The target is vanillate O-demethylase oxidoreductase VanB from Methylobacillus sp. MM3.

Target sequence: MTSETDQIERSIVINAPRDRVWQAISDAEEFGTWFGANLKGLTFAPGQRTRGIIDTAMCGHDDCYFDVVIERIEPQNLLSFRWHPYAIDPAANYTQEQPTLVTFTLKDAPGNGTLLTVVESGFDNIPPARRLEAFRMNDRGWAYQLDNIANHVRA

Starting minibinder: MRKEHSLPVPRIFRDEFELYFFLERALRARIRGNRALLRKMLRRAGMTLEDLFAYAEDYGGDDYAELIEEARR

Co-folded model of the target and the binder:
Amino acid sequence: MTSETDQIERSIVINAPRDRVWQAISDAEEFGTWFGANLKGLTFAPGQRTRGIIDTAMCGHDDCYFDVVIERIEPQNLLSFRWHPYAIDPAANYTQEQPTLVTFTLKDAPGNGTLLTVVESGFDNIPPARRLEAFRMNDRGWAYQLDNIANHVRA
Amino acid sequence: MRKEHSLPVPRIFRDEFELYFFLERALRARIRGNRALLRKMLRRAGMTLEDLFAYAEDYGGDDYAELIEEARR
């Protein structure tokens, strides 16, 4: 049985059509724009590693990457990928850890809106020494990023 | 939080929320004794250690009080 801190779940209702919200998360360059990473010229595809430098101060330094393996793409319904949460220390080797799974899902909401949900799961497999911190920082990060997506798609 | 702040958000941050994330992450790096990471972060932000504490007090206030106190140790 998984712990209460094995997964993050955050949702936002975006006042935009599902296909617009889908474009914002499924197009790699748009994803990078709201996320704060340079993904220009890349395409998300199942099984593919997608890697781009964090080009904002989000990590707090300039040696930090958005670095994922895309798992599932179900157009307008679901995007998922695996990564290492809170992997901000360039001297650390996170590749020996089990990745967490990030899953975005879309549902219709009233007024031609979209309910966008992000779930990140598998924190119980993160080494105990950094597990709670990774959970807390990514939980706050997803709340922020959902607002960024909403701001990105509006108007 | 919608507070007046005496220090301006440094231009490298997209908004106040990036600054809040940075401050907490930098304070935690210091608490963990990760000097190499903290140095990289402060250099990127153009901050001294004293600047970090000044920003944390100005933006974090009571919410960060325990974190700041632990980081000052």
């Amino acid at each position: 049985m998984t712990s209460e801190t094995d997964q993050i779940e955050r949702s936002i209702v975006i006042n935009a059509p599902r296909d617009r919200v889908w474009q914002a998360i499924s197009d790699a360059e748009e994803f990078g724009t709201w996320f704060g990473a340079n993904l220009k010229g890349l395409t998300f595809a199942p099984g593919q590693r997608t890697r781009g430098i964090i080009d904002t101060a989000m990590c707090g330094h300039d040696d930090c990457y958005f670095d994922v393996v895309i798992e599932r793409i179900e157009p307008q319904n679901l995007l998922s990928f695996r990564w290492h949460p809170y992997a901000i220390d360039p001297a650390a080797n996170y590749t020996q850890e089990q990745p967490t799974l990030v899953t975005f899902t879309l549902k219709d909401a009233p007024g031609n809106g979209t309910l966008l949900t992000v779930v990140e799961s598998g924190f119980d497999n993160i080494p105990p020494a950094r597990r709670l911190e990774a959970f807390r920082m990514n939980d706050r990060g997803w709340a922020y990023q959902l607002d960024n997506i909403a701001n990105h798609v509006r108007a | 939080m919608r507070k007046e702040h005496s220090l301006p958000v440094p231009r490298i941050f997209r908004d106040e929320f990036e600054l809040y994330f940075f401050l907490e992450r930098a304070l935690r790096a210091r608490i963990r004794g990760n000097r190499a990471l903290l140095r990289k972060m402060l250099r990127r932000a153009g901050m001294t250690l004293e600047d970090l504490f000044a920003y944390a007090e100005d933006y974090g206030g009571d919410d960060y009080a325990e974190l700041i106190e632990e980081a000052r140790r």

All structures and binding changes described here are computed predictions, and none has been confirmed by measurement.

## Candidate 1: positions 20 and 29

Tyr20Trp and Ala29Ile replace residues of the binder's first helix that make no steady contact with the target. The predicted consequence is a large gain in binding. Trp20 lies against target Met137 and Arg140, while Ile29 only grazes target Ile88. The broad indole ring suits both a methionine and the flat face of an arginine, so it is the likelier contributor, though neither swap is tested alone. This design becomes the template for further swaps.

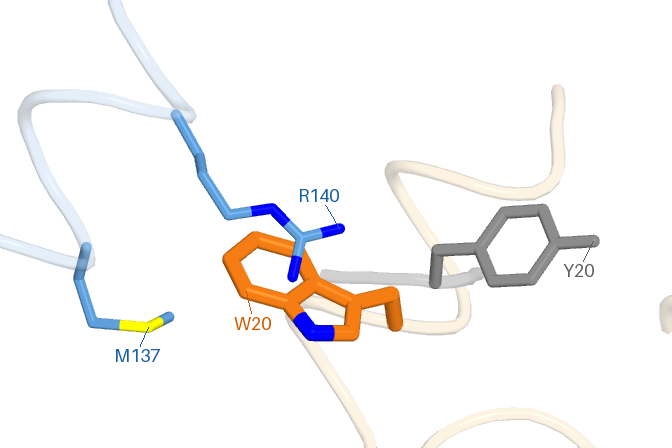
Tyr20Trp beside target Met137 and Arg140, with the old side chain gray, the new one orange and target residues blue. Throughout, dashed lines are the polar contacts of just the one model drawn; some don't hold up in repeat predictions, and the text doesn't count them.

## Candidate 2: positions 13 and 21

Phe13Leu changes a loop residue resting on target Ala57, and Phe21Val removes a ring touching target Met58, Tyr86 and Met137. Much weaker binding is computed. Leu13 still meets Ala57, but Val21 reaches only Met58, suggesting that valine is too short to span this hydrophobic patch.

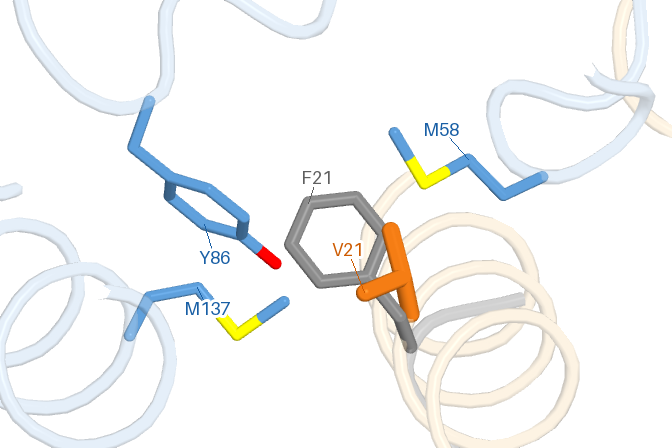
Phe21Val with target Met58, Tyr86 and Met137.

## Candidate 3: positions 22 and 44

Phe22Leu alters a contact with target Met58 and Gly60. Arg44Lys, in the second helix, replaces a residue that leans on target His61 and forms a salt bridge with Asp62. Predicted binding falls far below the template's. Lys44 keeps both partners, whereas Leu22 only skims target Ala57, Met58 and Gly60. Losing the flat ring over glycine's exposed backbone is the likelier cause.

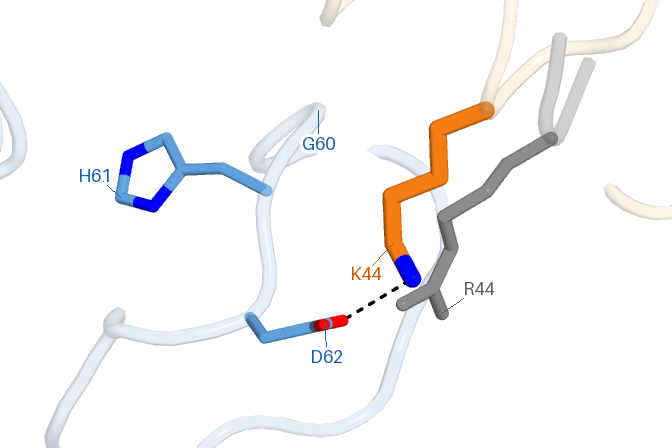
Arg44Lys with target Gly60, His61 and Asp62.

## Candidate 4: positions 22 and 44

Phe22Glu puts an acid where the ring meets target Met58 and Gly60, and Arg44Asn removes the charge paired with target Asp62. In the model, this variant binds far worse. No reliable pose emerges, so new contacts cannot be read, but trading away both a hydrophobic contact and a salt bridge could explain the result.

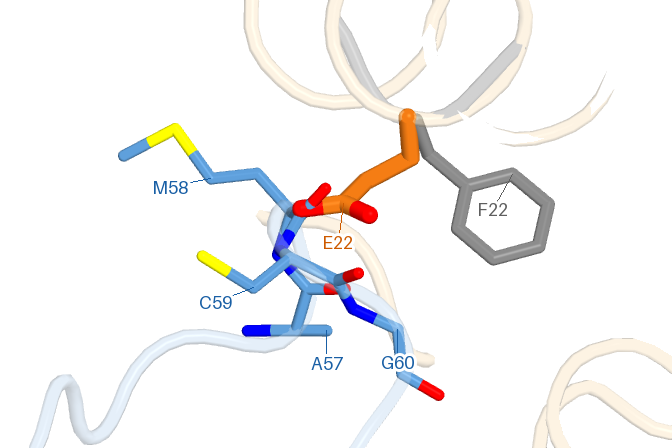
Phe22Glu laid onto the template's pose, with target Ala57, Met58, Cys59 and Gly60.

## Candidate 5: positions 13 and 22

Phe13Leu and Phe22Glu replace the rings beside target Ala57 and target Met58 and Gly60, respectively. The prediction is a large loss. Again the binder cannot be placed with confidence. Glu22 is common to both such cases, hinting that a carboxylate is poorly suited to this spot.

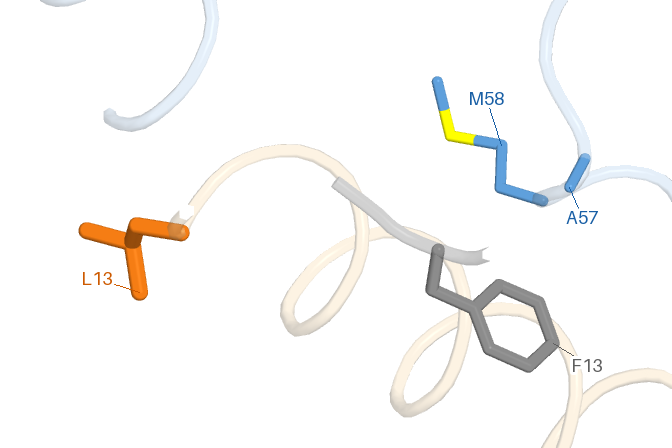
Phe13Leu laid onto the template's pose, with target Ala57 and Met58.

## Candidate 6: positions 28 and 37

Arg28Tyr replaces a residue that touches target Tyr86 and forms a salt bridge with Glu133. Leu37Gly removes a second-helix side chain lying against target His61 and Pro90. Computed binding is much weaker. Tyr28 keeps its neighbors but cannot pair charges, and Gly37 has no steady contact. Either loss could matter, and glycine may also loosen the helix.

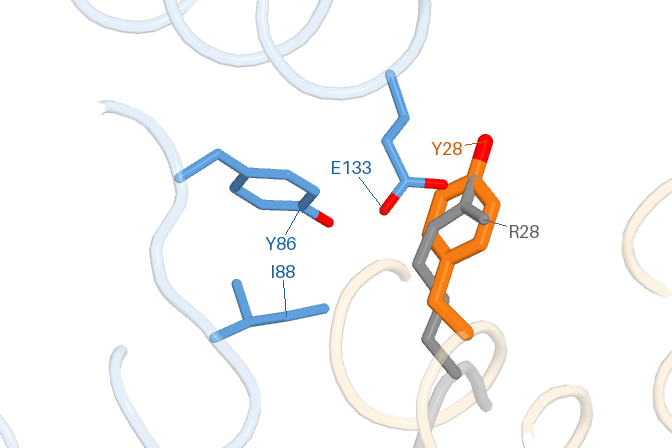
Arg28Tyr with target Tyr86, Ile88 and Glu133.

## Candidate 7: positions 22 and 44

Phe22Leu, at target Met58 and Gly60, is now paired with Arg44His, at target His61 and Asp62. Predicted binding strength is lower than the template's. Leu22 retains only Gly60, and His44 touches Gly60, His61 and Asp62 without a salt bridge. Binder Trp20 also leaves target Met137 and Arg140, so the cost may be spread across the interface.

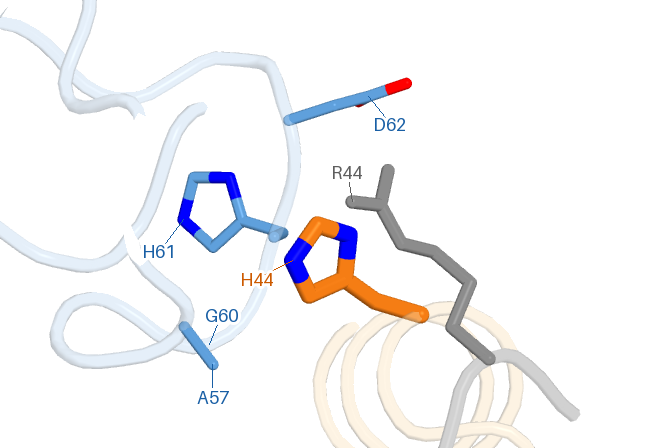
Arg44His with target Ala57, Gly60, His61 and Asp62.

## Candidate 8: positions 24 and 44

Glu24His changes a first-helix residue touching target Met137, while Arg44Lys changes the one at target His61 and Asp62. The model has this variant binding better. His24 hydrogen-bonds to target Tyr86 and nestles against it, Glu133 and Met137. Lys44 keeps just the Asp62 salt bridge. The added contacts and the removal of an acid near Glu133 point toward His24, although the swaps are not separated. Both join the template.

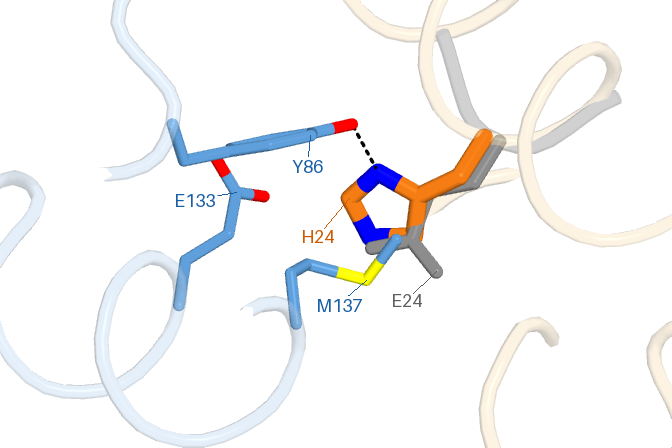
Glu24His with target Tyr86, Glu133 and Met137.

## Candidate 9: positions 22 and 37

Phe22Leu acts on the contact with target Met58 and Gly60, and Leu37Asn on that with target His61 and Pro90. A large loss of binding is predicted. Leu22 again only brushes the target, and Asn37 scarcely reaches His61. Both positions appear to give up useful nonpolar contact.

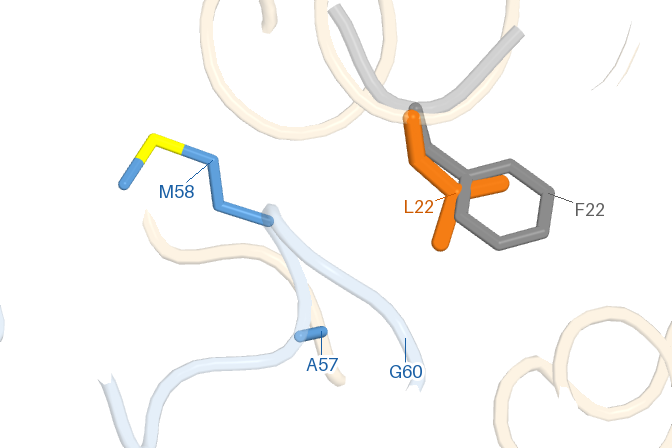
Phe22Leu with target Ala57, Met58 and Gly60.

## Candidate 10: positions 13 and 21

Phe13Tyr adds a hydroxyl to a ring now touching target Ala57 and Met58. Phe21Leu replaces the ring among target Met58, Tyr86 and Met137. Binding is computed to weaken. Tyr13 keeps only Ala57, and Leu21, like valine before it, keeps only Met58. Hydrophobicity at position 21 seems insufficient without the ring's reach.

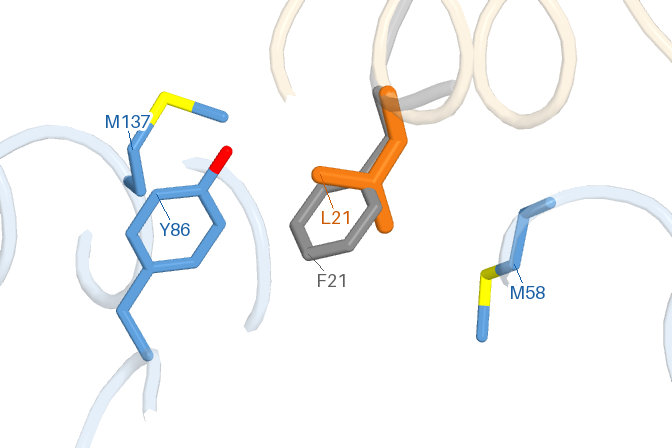
Phe21Leu with target Met58, Tyr86 and Met137.

## Candidate 11: positions 18 and 41

Glu18Gln neutralizes a first-helix residue against target Met58, and Met41Lys charges a second-helix residue against target Gly60 and His61. Modelled binding is far below the template's. The pose shifts: Lys41 forms a salt bridge with target Asp62, Gln18 grazes target Asp55, and binder Asp15 loses its hydrogen bond to target Tyr144. The new charge pair apparently fails to repay the disrupted fit.

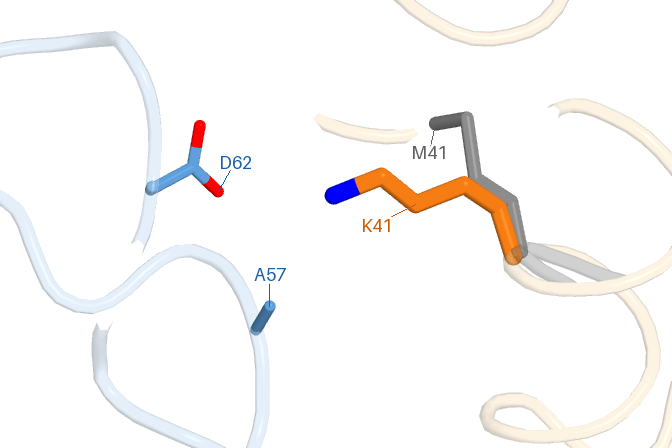
Met41Lys with target Ala57 and Asp62, the old binder laid onto the new pose.

## Candidate 12: positions 17 and 64

Phe17Met replaces a first-helix ring contacting target Met58, Arg140, Gly141 and Tyr144. Tyr64His lies in the fourth helix, with no steady target contact. Predicted binding is about the same, and the template stays. Met17 keeps Arg140 and Tyr144, and His64 remains uninvolved. Binder Phe21 picks up target Arg140 and Gly141, perhaps compensating for the missing ring.

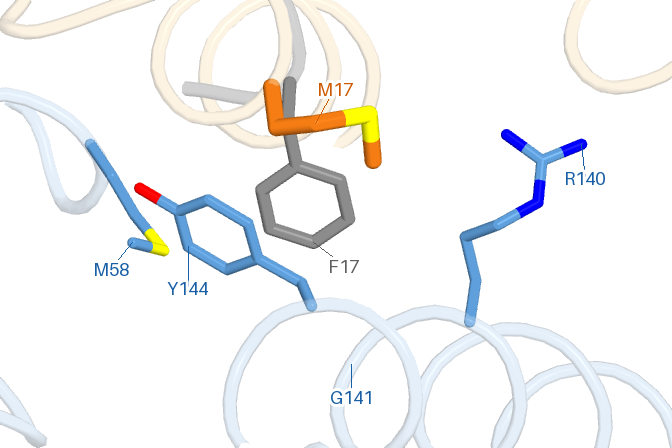
Phe17Met with target Met58, Arg140, Gly141 and Tyr144.

## Candidate 13: positions 20 and 22

Trp20Ile removes the indole from target Met137 and Arg140, and Phe22Lys removes the ring from target Met58 and Gly60. The predicted loss is large. Ile20 touches only Arg140. Lys22 hydrogen-bonds to target Thr56 and keeps Met58 but leaves Gly60, while binder Phe21 loses Met58. The new polar contact probably cannot replace so much aromatic surface.

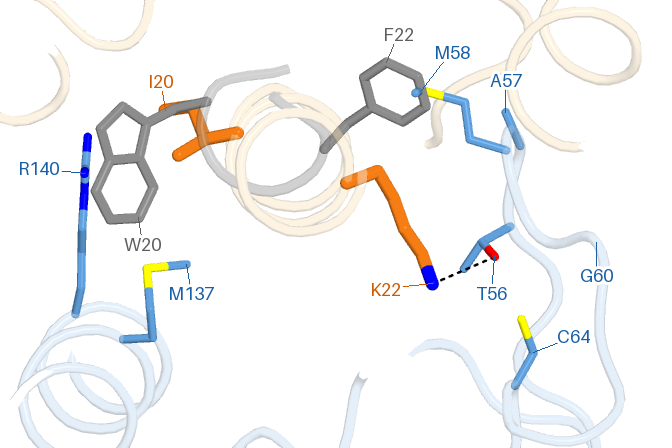
Phe22Lys and Trp20Ile with target Thr56, Ala57, Met58, Gly60, Cys64, Met137 and Arg140.

## Candidate 14: positions 13 and 25

Phe13Met changes the contact with target Ala57 and Met58. Arg25Asn shortens a first-helix residue that hydrogen-bonds to target His61 and the backbone of Cys59 and Ile88, and also touches Tyr86. Computed binding is roughly unaltered, so neither swap is kept. Met13 only grazes Ala57, but Asn25 hydrogen-bonds to Tyr86 and the backbone of Met58 and Cys59. Hydrogen bonding may matter more here than charge, and the ring at 13 looks dispensable.

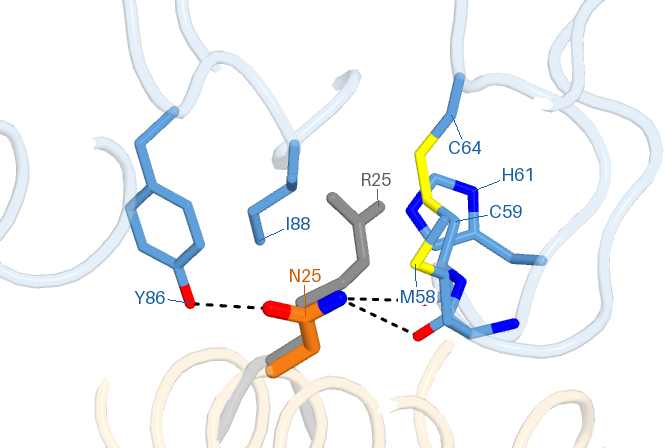
Arg25Asn with target Met58, Cys59, His61, Cys64, Tyr86 and Ile88.

## Candidate 15: positions 25 and 34

Arg25Met replaces the side chain that hydrogen-bonds to target Cys59, His61 and Ile88. Asn34Tyr changes a loop residue with no steady target contact in the template. Predicted binding drops far below the template's, and no dependable pose is found. Methionine cannot supply the hydrogen bonds that arginine and asparagine do, a plausible cause, though Tyr34 may contribute.

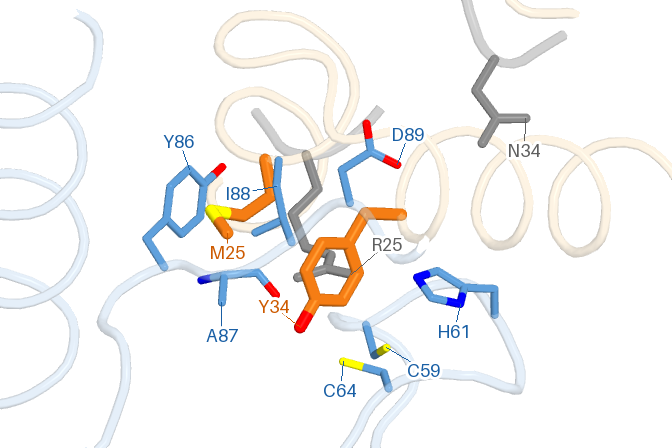
Arg25Met and Asn34Tyr laid onto the template's pose, with target Cys59, His61, Cys64, Tyr86, Ala87, Ile88 and Asp89.

## Candidate 16: positions 21 and 37

Phe21Asp puts a charge among target Met58, Tyr86 and Met137, and Leu37Ala trims the side chain against target His61 and Pro90. The variant is expected to bind far worse. Its placement is too uncertain to show contacts, but burying an acid while shrinking another hydrophobic contact is probably costly.

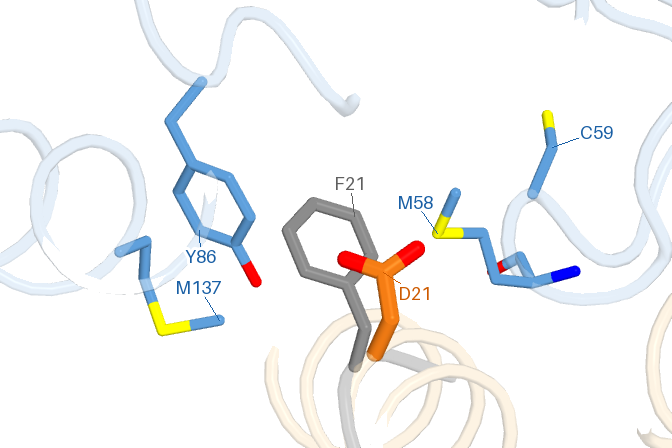
Phe21Asp laid onto the template's pose, with target Met58, Cys59, Tyr86 and Met137.

## The final design

The best design is candidate 8, carrying Tyr20Trp, Glu24His, Ala29Ile and Arg44Lys. It has a confidently modelled interface and is predicted to bind far better than the start.

Final sequence: MRKEHSLPVPRIFRDEFELWFFLHRALRIRIRGNRALLRKMLRKAGMTLEDLFAYAEDYGGDDYAELIEEARR

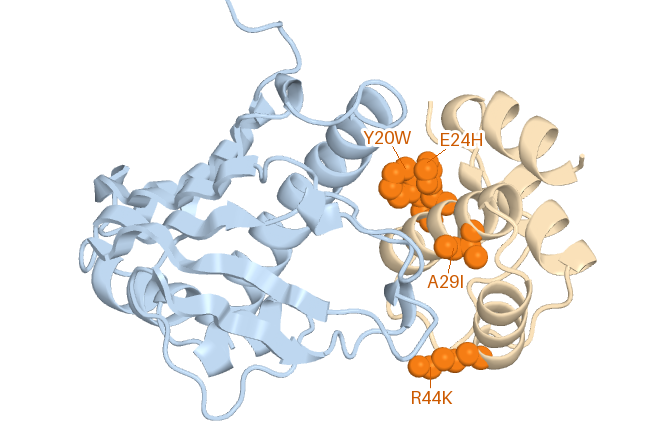
The final complex, with the target pale blue, the binder pale orange and side chains that differ from the start as orange spheres.

## What this target wants

Because swaps come in pairs, preferences at single positions are inferences. The predictions favor an aromatic face on the binder's first helix: Trp20 against target Met137 and Arg140, Phe21 spanning target Met58, Tyr86 and Met137, and Phe22 over target Met58 and Gly60. Beside these, they favor His24 near target Tyr86 and a hydrogen-bond donor, arginine or asparagine, at 25.

Around that core, the favored design pairs binder Arg28 with target Glu133, Arg32 with target Asp89, and Lys44 with target Asp62. Binder Leu37 and Met41 provide nonpolar contact around target His61, and binder Asp15 hydrogen-bonds to target Tyr144. Positions 13 and 17 each appear to tolerate methionine.

The predictions argue against aliphatic or charged replacements for the rings at 20 to 22, a nonpolar residue at 25, a small or polar one at 37, and giving up the established fit for a new salt bridge at 41.